# Shaping a minibinder against FtsK

The target is a sequence from the DNA translocase FtsK of Acinetobacter, possibly a single domain. Its site combines a stretch of strand with helices and loops, where hydrophobic side chains lie among charged ones. The binder has 92 residues, arranged as a short strand and two helices.

Target sequence: MDILEEDYQKAVAVVRKCLSGSVSNLQRKLYWGYGRAASAIDRMQDEFIVSPMAASGRRDVYPEETHELWKKLQAAKAQAVPEGFVLIKDDTKTVVAIERMVEQQVEASGMDSRRLERLDGWKIIEAAVKAQEPAND

Starting binder: SAIVLSAAFINLLQFIIDKYRSLKRRFNRLLRRIKRRLRRRRGDDDDEEDRRLIAEAKEAYREARGLQHLLQHVPRELAEDLEKSLREASSQ

The two are predicted to dock like this:
Amino acid sequence: MDILEEDYQKAVAVVRKCLSGSVSNLQRKLYWGYGRAASAIDRMQDEFIVSPMAASGRRDVYPEETHELWKKLQAAKAQAVPEGFVLIKDDTKTVVAIERMVEQQVEASGMDSRRLERLDGWKIIEAAVKAQEPAND
Amino acid sequence: SAIVLSAAFINLLQFIIDKYRSLKRRFNRLLRRIKRRLRRRRGDDDDEEDRRLIAEAKEAYREARGLQHLLQHVPRELAEDLEKSLREASSQ
């Protein structure tokens, strides 16, 4: 389902203002049917505005900077490559090496980082976030 | 056939990785400060400071989650592009 760009930007504004990636919230705020609202949220996920749906059914709303970085990455992929570009053979070894580089950096502290995320860090922040939101979505 | 990655793309990827690591360090510092304050706090003093620290941690968390998702997506996207390139080359 194609969404008019103007309508999509209205939906993005609502998601960012409410900090809610909920399809039902978008339906209520814009008076949209499910299909249009769900399509807008799907596109926002593709553009790194909202996270994939978690097992809980919730989505995080990323800062605008995340979307802007994604756009820069897409534009850099499309550019004609000047001197010093990297030539990568179309084989699995090269892709796996890039994947391991990114995965290693994402894991950063290894066991220390994983322990913090599992035990306290993200749980405490999630609880604090819930405690700070009044009764509005 | 070969897949070409621009120097601009690689530099941006490195920038995002460095920013993610910096955000994780900042988040860890904020989390430690929050834990220390919760351990010592027994009254209703400094509620505004606690709210400020939690808001800063929340913002760092949201930003770190976004960069983490973006970084995890890059290898999958490159693998798909490579696979598509191989399919197109074999049909020449």

All structures and effects on binding described here are predicted by computation, not measured in a laboratory. Each trial makes its substitutions in the best design so far.

## Trial 1

What happens with Ala7Ile in the binder's first helix and His69Tyr in its second?

Prediction: Predicted affinity falls sharply, and the starting design stays. Ala7 has no steady contact, whereas His69 rests against target Phe48, Pro52 and Tyr62 and hydrogen-bonds to Tyr62. A larger ring may not fit there, but the variant has no reliable pose to inspect.

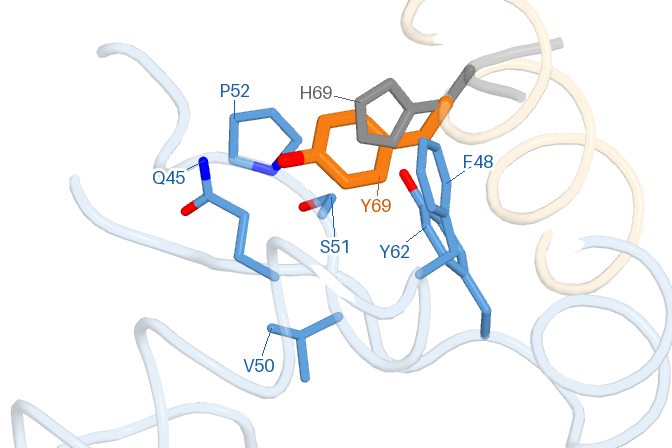
His69Tyr overlaid on the earlier pose near target Phe48, Pro52 and Tyr62, with the old side chain gray, the new orange and target residues blue. Only one of the repeated predictions is pictured each time, with dashes for its possible hydrogen bonds; a bond that most other predictions lack is treated as absent in the text.

## Trial 2

How do Ala2Tyr in the strand and Ile10Tyr in the first helix fare?

Prediction: The variant is predicted to bind worse and is dropped. Binder position 2 moves from target Leu87 to Ile88, and position 10 from grazing Val86 to packing against Ile98. Binder Ser6 and Leu31 lose contacts, perhaps the price of accommodating two large rings.

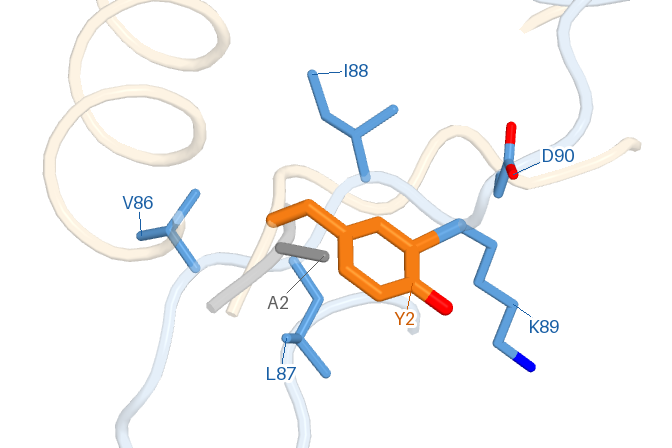
Ala2Tyr beside target Leu87, Ile88 and Lys89.

## Trial 3

What follows from Ile3Val, Ala8Lys, Leu70Tyr and Gln72Met together?

Prediction: Predicted affinity falls steeply, with no dependable pose. Binder Leu70 sits among target Phe48, Leu69, Trp70 and Leu73, a hydrophobic cluster that may reject the larger, more polar tyrosine. The other substitutions could also contribute.

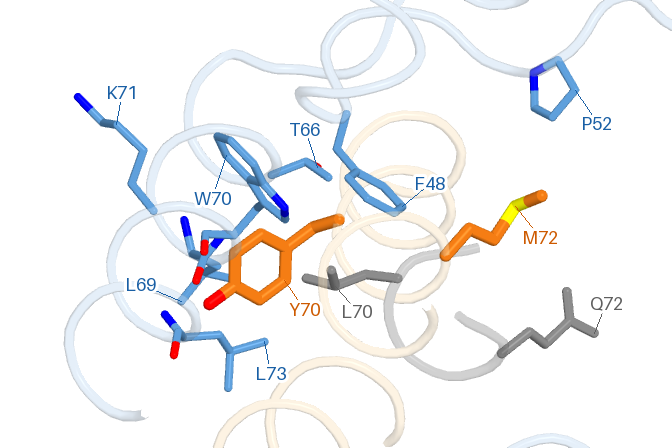
Leu70Tyr and Gln72Met overlaid on the earlier pose, with target Phe48, Leu69, Trp70 and Leu73.

## Trial 4

What do Arg51Gln and His69Leu, both in the second helix, do?

Prediction: This design is predicted to bind far worse and cannot be placed confidently. Binder Arg51 originally touches target Gln132, and leucine cannot supply His69's hydrogen bond to target Tyr62. Two different replacements suggest that the histidine matters, though neither is tested alone.

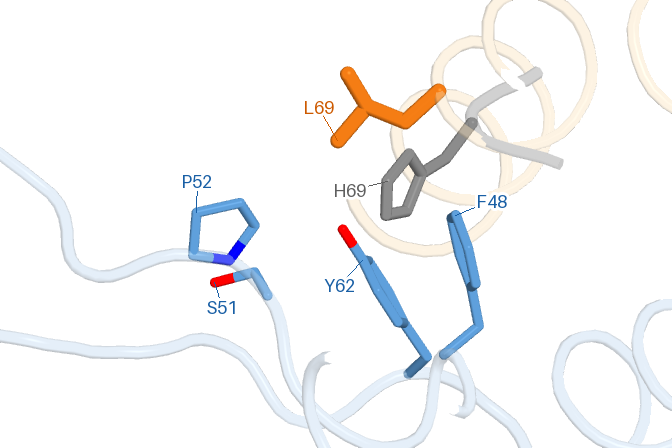
His69Leu near target Phe48, Pro52 and Tyr62.

## Trial 5

Where do Ile3Trp and Tyr20Ser take the design?

Prediction: Predicted affinity falls a long way, leaving the pose uncertain. Binder Ile3 pairs its backbone with target Ile88, while Tyr20 lies against target Val106. Tryptophan's bulk might disturb the pairing, and serine offers little packing surface.

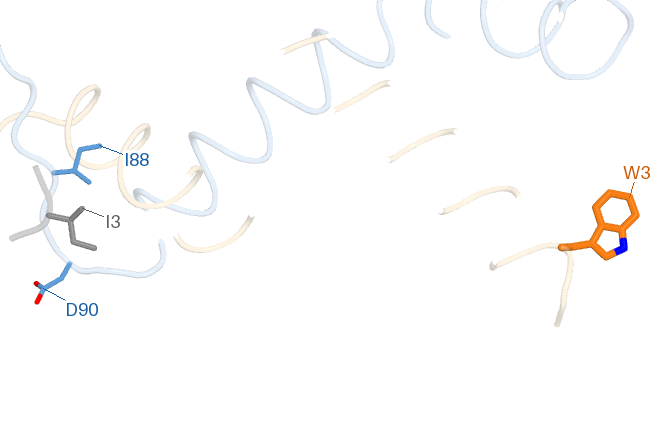
Ile3Trp overlaid on the earlier pose beside target Ile88 and Asp90.

## Trial 6

How about Phe9Gln with Glu77Ser?

Prediction: The pair is predicted to bind much worse, without a trustworthy pose. Binder Phe9 covers target Leu73, Ala76 and Lys77, and binder Glu77 forms a salt bridge with that lysine. Giving up both ring and charge plausibly loosens this patch.

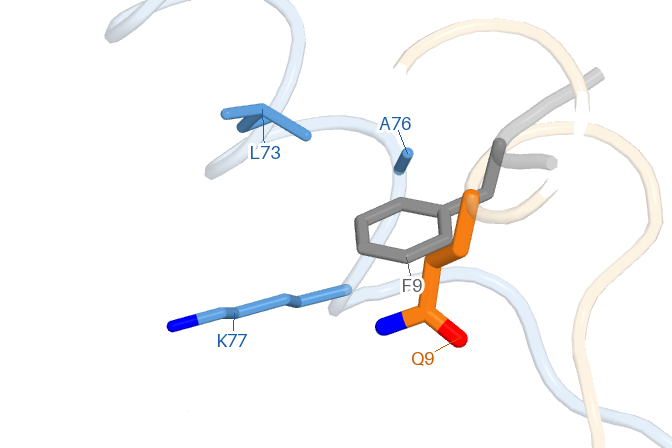
Phe9Gln beside target Leu73, Ala76 and Lys77.

## Trial 7

And Lys58Val with Glu77Thr?

Prediction: Predicted affinity again falls sharply, with no clear pose, so the starting design remains the best design so far. Binder Lys58 only grazes target Ile125 and Val129. Threonine, like serine, cannot form the salt bridge to target Lys77, a possible common cause.

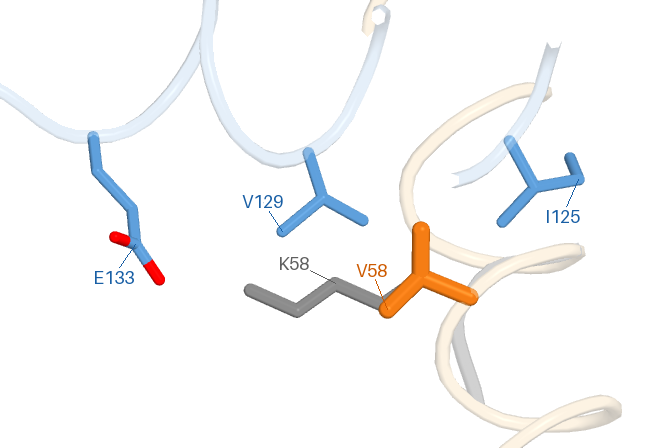
Lys58Val overlaid on the earlier pose near target Ile125, Val129 and Glu133.

## Trial 8

What comes of Ser6Pro, Phe9Tyr, Arg65Gln and Ala79Arg?

Prediction: The variant is predicted to bind better, and all four substitutions carry forward. Binder Arg79 gains a salt bridge to target Glu99, while Tyr9 keeps the aromatic packing. Binder Gln65 trades a salt bridge with target Asp60 for a hydrogen bond and packs against Asp60 and Tyr62. Pro6 gives up serine's hydrogen bond to the target backbone. No single change can claim the gain.

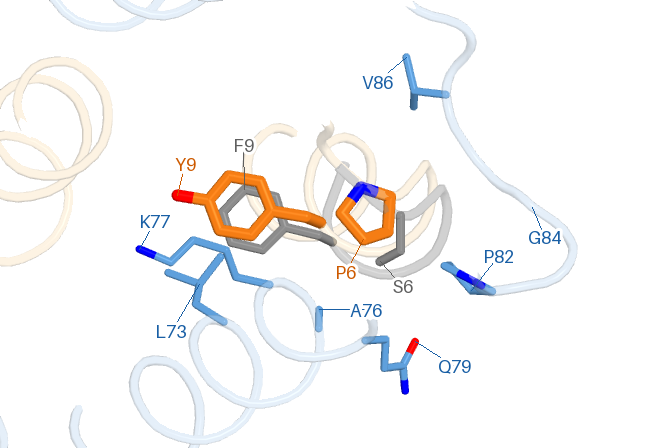
Phe9Tyr and Ser6Pro near target Leu73, Ala76, Lys77 and Val86.

## Trial 9

Which way do Asn28Tyr and Pro75Ala move the design?

Prediction: Predicted affinity rises, and both are kept. Binder position 28 has no steady contact either way. Ala75 retains target Val102 but leaves Glu99, and binder Arg21 and Arg79 lose their polar links to the target. The contacts do not explain the gain; removing proline may steady the second helix.

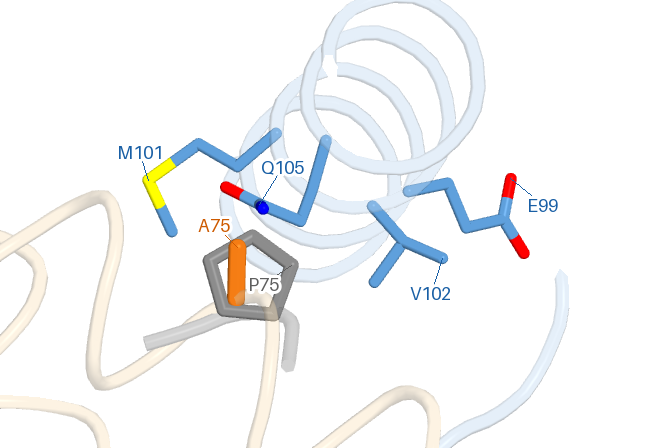
Pro75Ala near target Glu99 and Val102.

## Trial 10

What is the effect of Tyr9Phe, Leu67Tyr, Leu71Val and Arg76Leu?

Prediction: The design is predicted to bind far worse and is set aside. Binder Phe9 keeps the ring's contacts, and Tyr67 gains a hydrogen bond to target Glu65. However, the pose shifts, binder Lys19 loses its salt bridge to that glutamate, and the shorter Val71 scarcely reaches target Met101. One new bond may cost others.

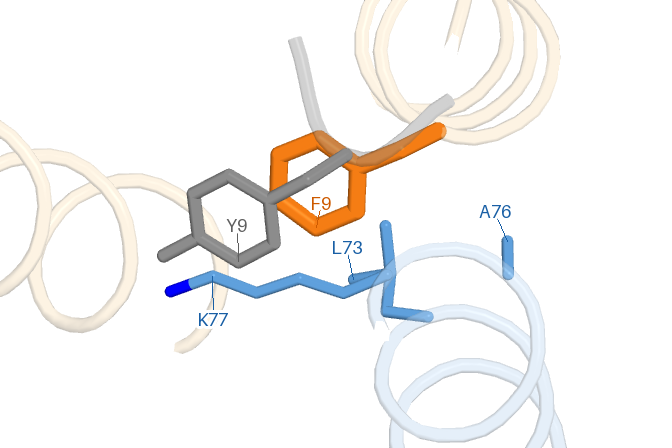
Tyr9Phe beside target Leu73, Ala76 and Lys77.

## Trial 11

What if Ser1Glu, Tyr9Phe, Ala75Asp and Leu78His come together?

Prediction: Predicted affinity falls heavily. In a shifted pose, binder Asp75 loses target Val102, a hydrophobic neighbour ill suited to charge. His78 hydrogen-bonds to target Lys77, while binder Asp81 loses its salt bridge there. Phe9 loses target Ala76, although phenylalanine reaches it in the starting design, so the missing hydroxyl is a doubtful explanation.

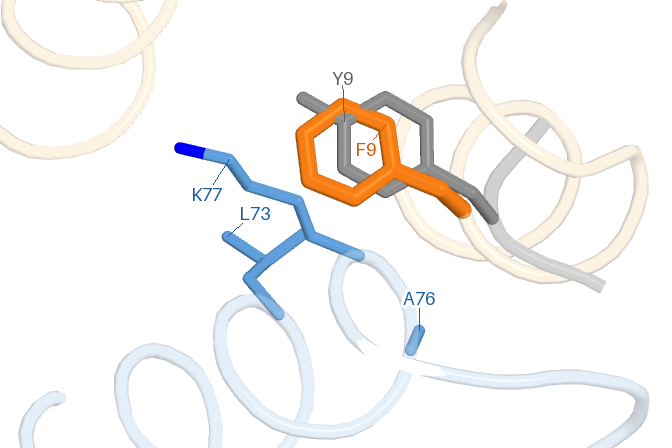
Tyr9Phe near target Leu73, Ala76 and Lys77, with the old binder overlaid on the new pose.

## Trial 12

How does the binder respond to Gln14Glu, Asp46Glu, Glu59Gln and Leu71Phe?

Prediction: It is predicted to bind much worse, and its placement is unresolved. The first three positions only brush the target, whereas Leu71 packs against target Met101. A rigid ring may crowd that contact.

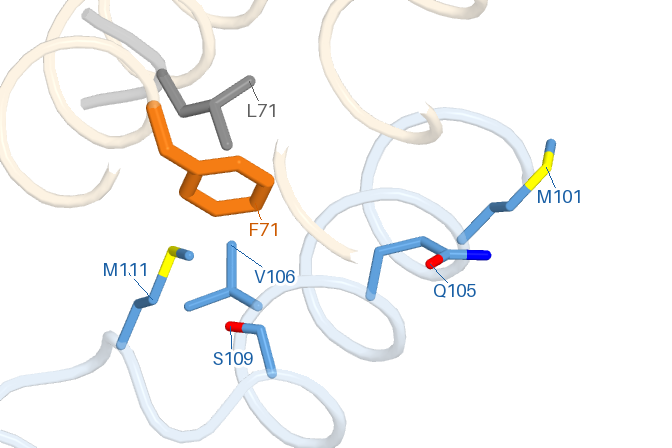
Leu71Phe near target Met101, Gln105 and Val106.

## Trial 13

What about Leu5Asp, Leu12Gln, Glu63Tyr and Leu71Tyr?

Prediction: Predicted affinity falls steeply, and no convincing pose emerges. Binder Leu5 contacts target Ile88, and Leu12 contacts target Lys72 and Leu73, so polar replacements probably sacrifice hydrophobic packing. Removing binder Glu63's like charge near target Glu65 does not rescue the combination.

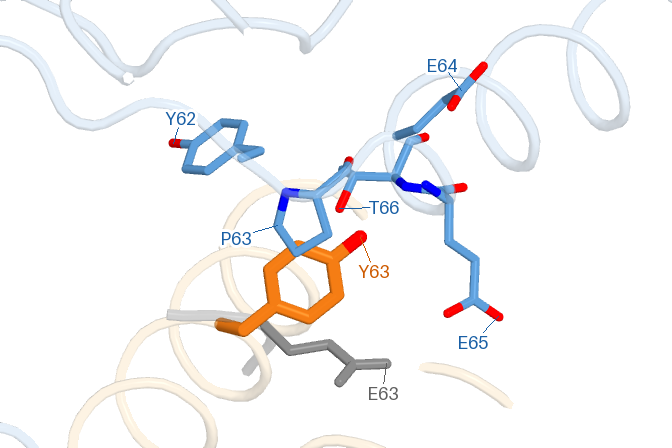
Glu63Tyr overlaid on the earlier pose near target Pro63 and Glu65.

## Trial 14

What results from Ile10Leu, Tyr20Val, Gln65Leu and Leu71Tyr?

Prediction: This variant is predicted to bind worse, so the design from trial 9 stays. Binder Leu65 loses the hydrogen bond to target Asp60, and Tyr71 leaves target Met101. As the pose moves, binder Tyr9, Ile16 and Ile17 each shed packing, which new contacts from Arg79 and Leu82 apparently cannot offset.

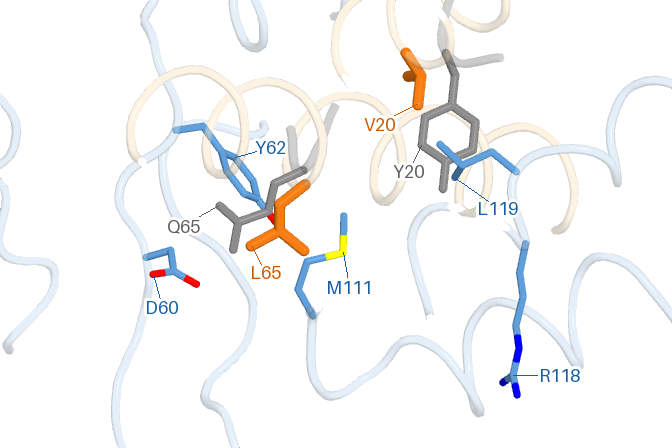
Gln65Leu and Tyr20Val, with target Asp60, Tyr62 and Met111.

## Trial 15

How do Val4Met in the strand and Leu23Tyr in the first helix turn out?

Prediction: Predicted affinity rises, giving a new best design so far. Neither position holds a steady contact beforehand. Now the longer Met4 reaches target Phe85 and Leu87, and Tyr23 hydrogen-bonds to target Glu65. Binder Gln68 also gains a hydrogen bond to target Ser109. Either substitution, or both, may be responsible.

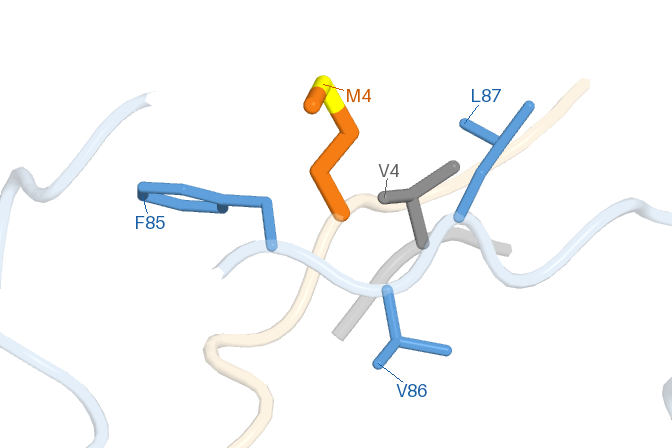
Val4Met beside target Phe85, Val86 and Leu87.

## Trial 16

What happens with Ile3Val and Lys19Arg?

Prediction: Predicted affinity is about unchanged, and neither is adopted. Binder Val3 keeps the backbone bond to target Ile88 but loses the packing, while Arg19 preserves the salt bridge to target Glu65. These retained bonds may explain why a pose shift and some lost contacts are tolerated.

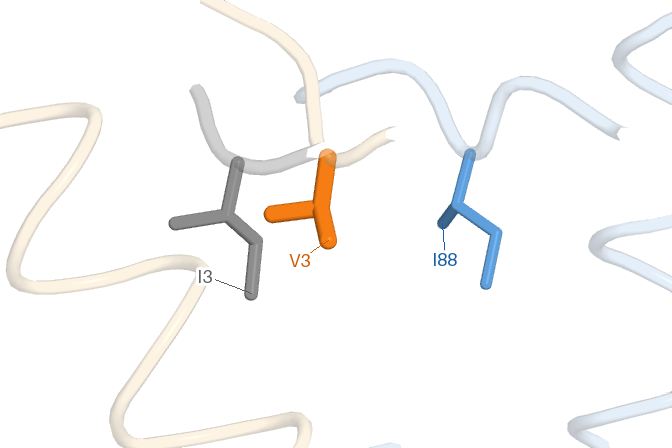
Ile3Val beside target Ile88.

## Trial 17

What do Ala7Leu, Tyr28Asp, Asp50Glu and Arg51Leu do together?

Prediction: The variant is predicted to bind about as well and is not carried forward. Binder Leu7 keeps the backbone bond to target Gly84 and adds packing against Val86, while binder Gln68 loses its hydrogen bond. The other three positions have no steady contact before or after, which may explain their tolerance.

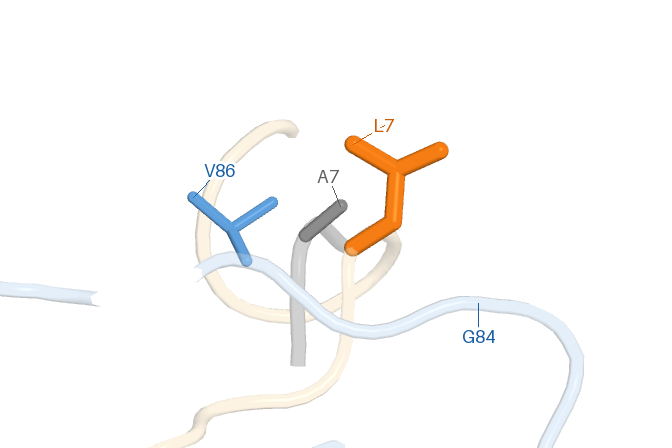
Ala7Leu beside target Gly84 and Val86.

## What the target wants from a binder

The overall best design comes from trial 15 and is predicted to bind far better than the start, with a confidently modelled interface. It carries Val4Met, Ser6Pro, Phe9Tyr, Leu23Tyr, Asn28Tyr, Arg65Gln, Pro75Ala and Ala79Arg.

Final binder: SAIMLPAAYINLLQFIIDKYRSYKRRFYRLLRRIKRRLRRRRGDDDDEEDRRLIAEAKEAYREAQGLQHLLQHVARELREDLEKSLREASSQ

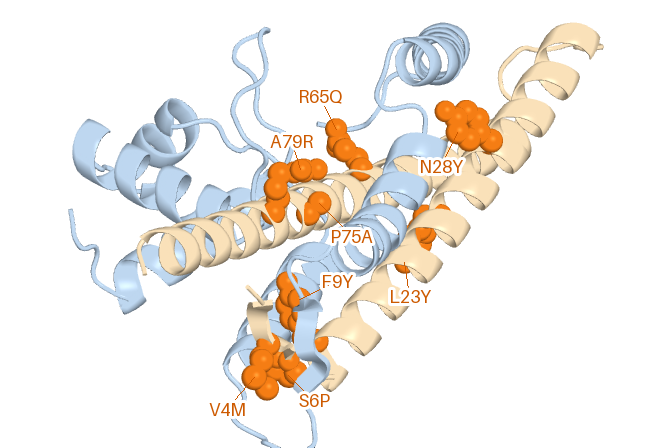
The final complex, with the target pale blue, the binder pale orange and side chains that differ from the start as orange spheres.

The predictions favor a binder strand whose backbone pairs with target Val86 and Ile88, with hydrophobic side chains at binder positions 3 to 5. They also favor an aromatic ring at binder position 9 and leucines at 12 and 70 around target Leu73, plus Leu71 and a small Ala75 against target Val102.

Around this packing, they favor matched polar partners: binder His69 for target Tyr62, Gln65 for target Asp60, and Tyr23 with a positive residue at 19 for target Glu65. Acidic binder residues 77 and 81 meet target Lys77, and Arg79 again bridges to target Glu99 in the final model.

Because the substitutions come in groups, these preferences are inferences. With that caution, the predictions argue against replacing binder His69, removing the charge at 77, putting aromatic rings at 70 or 71, or introducing aspartate or glutamine where the binder packs against hydrophobic target surface.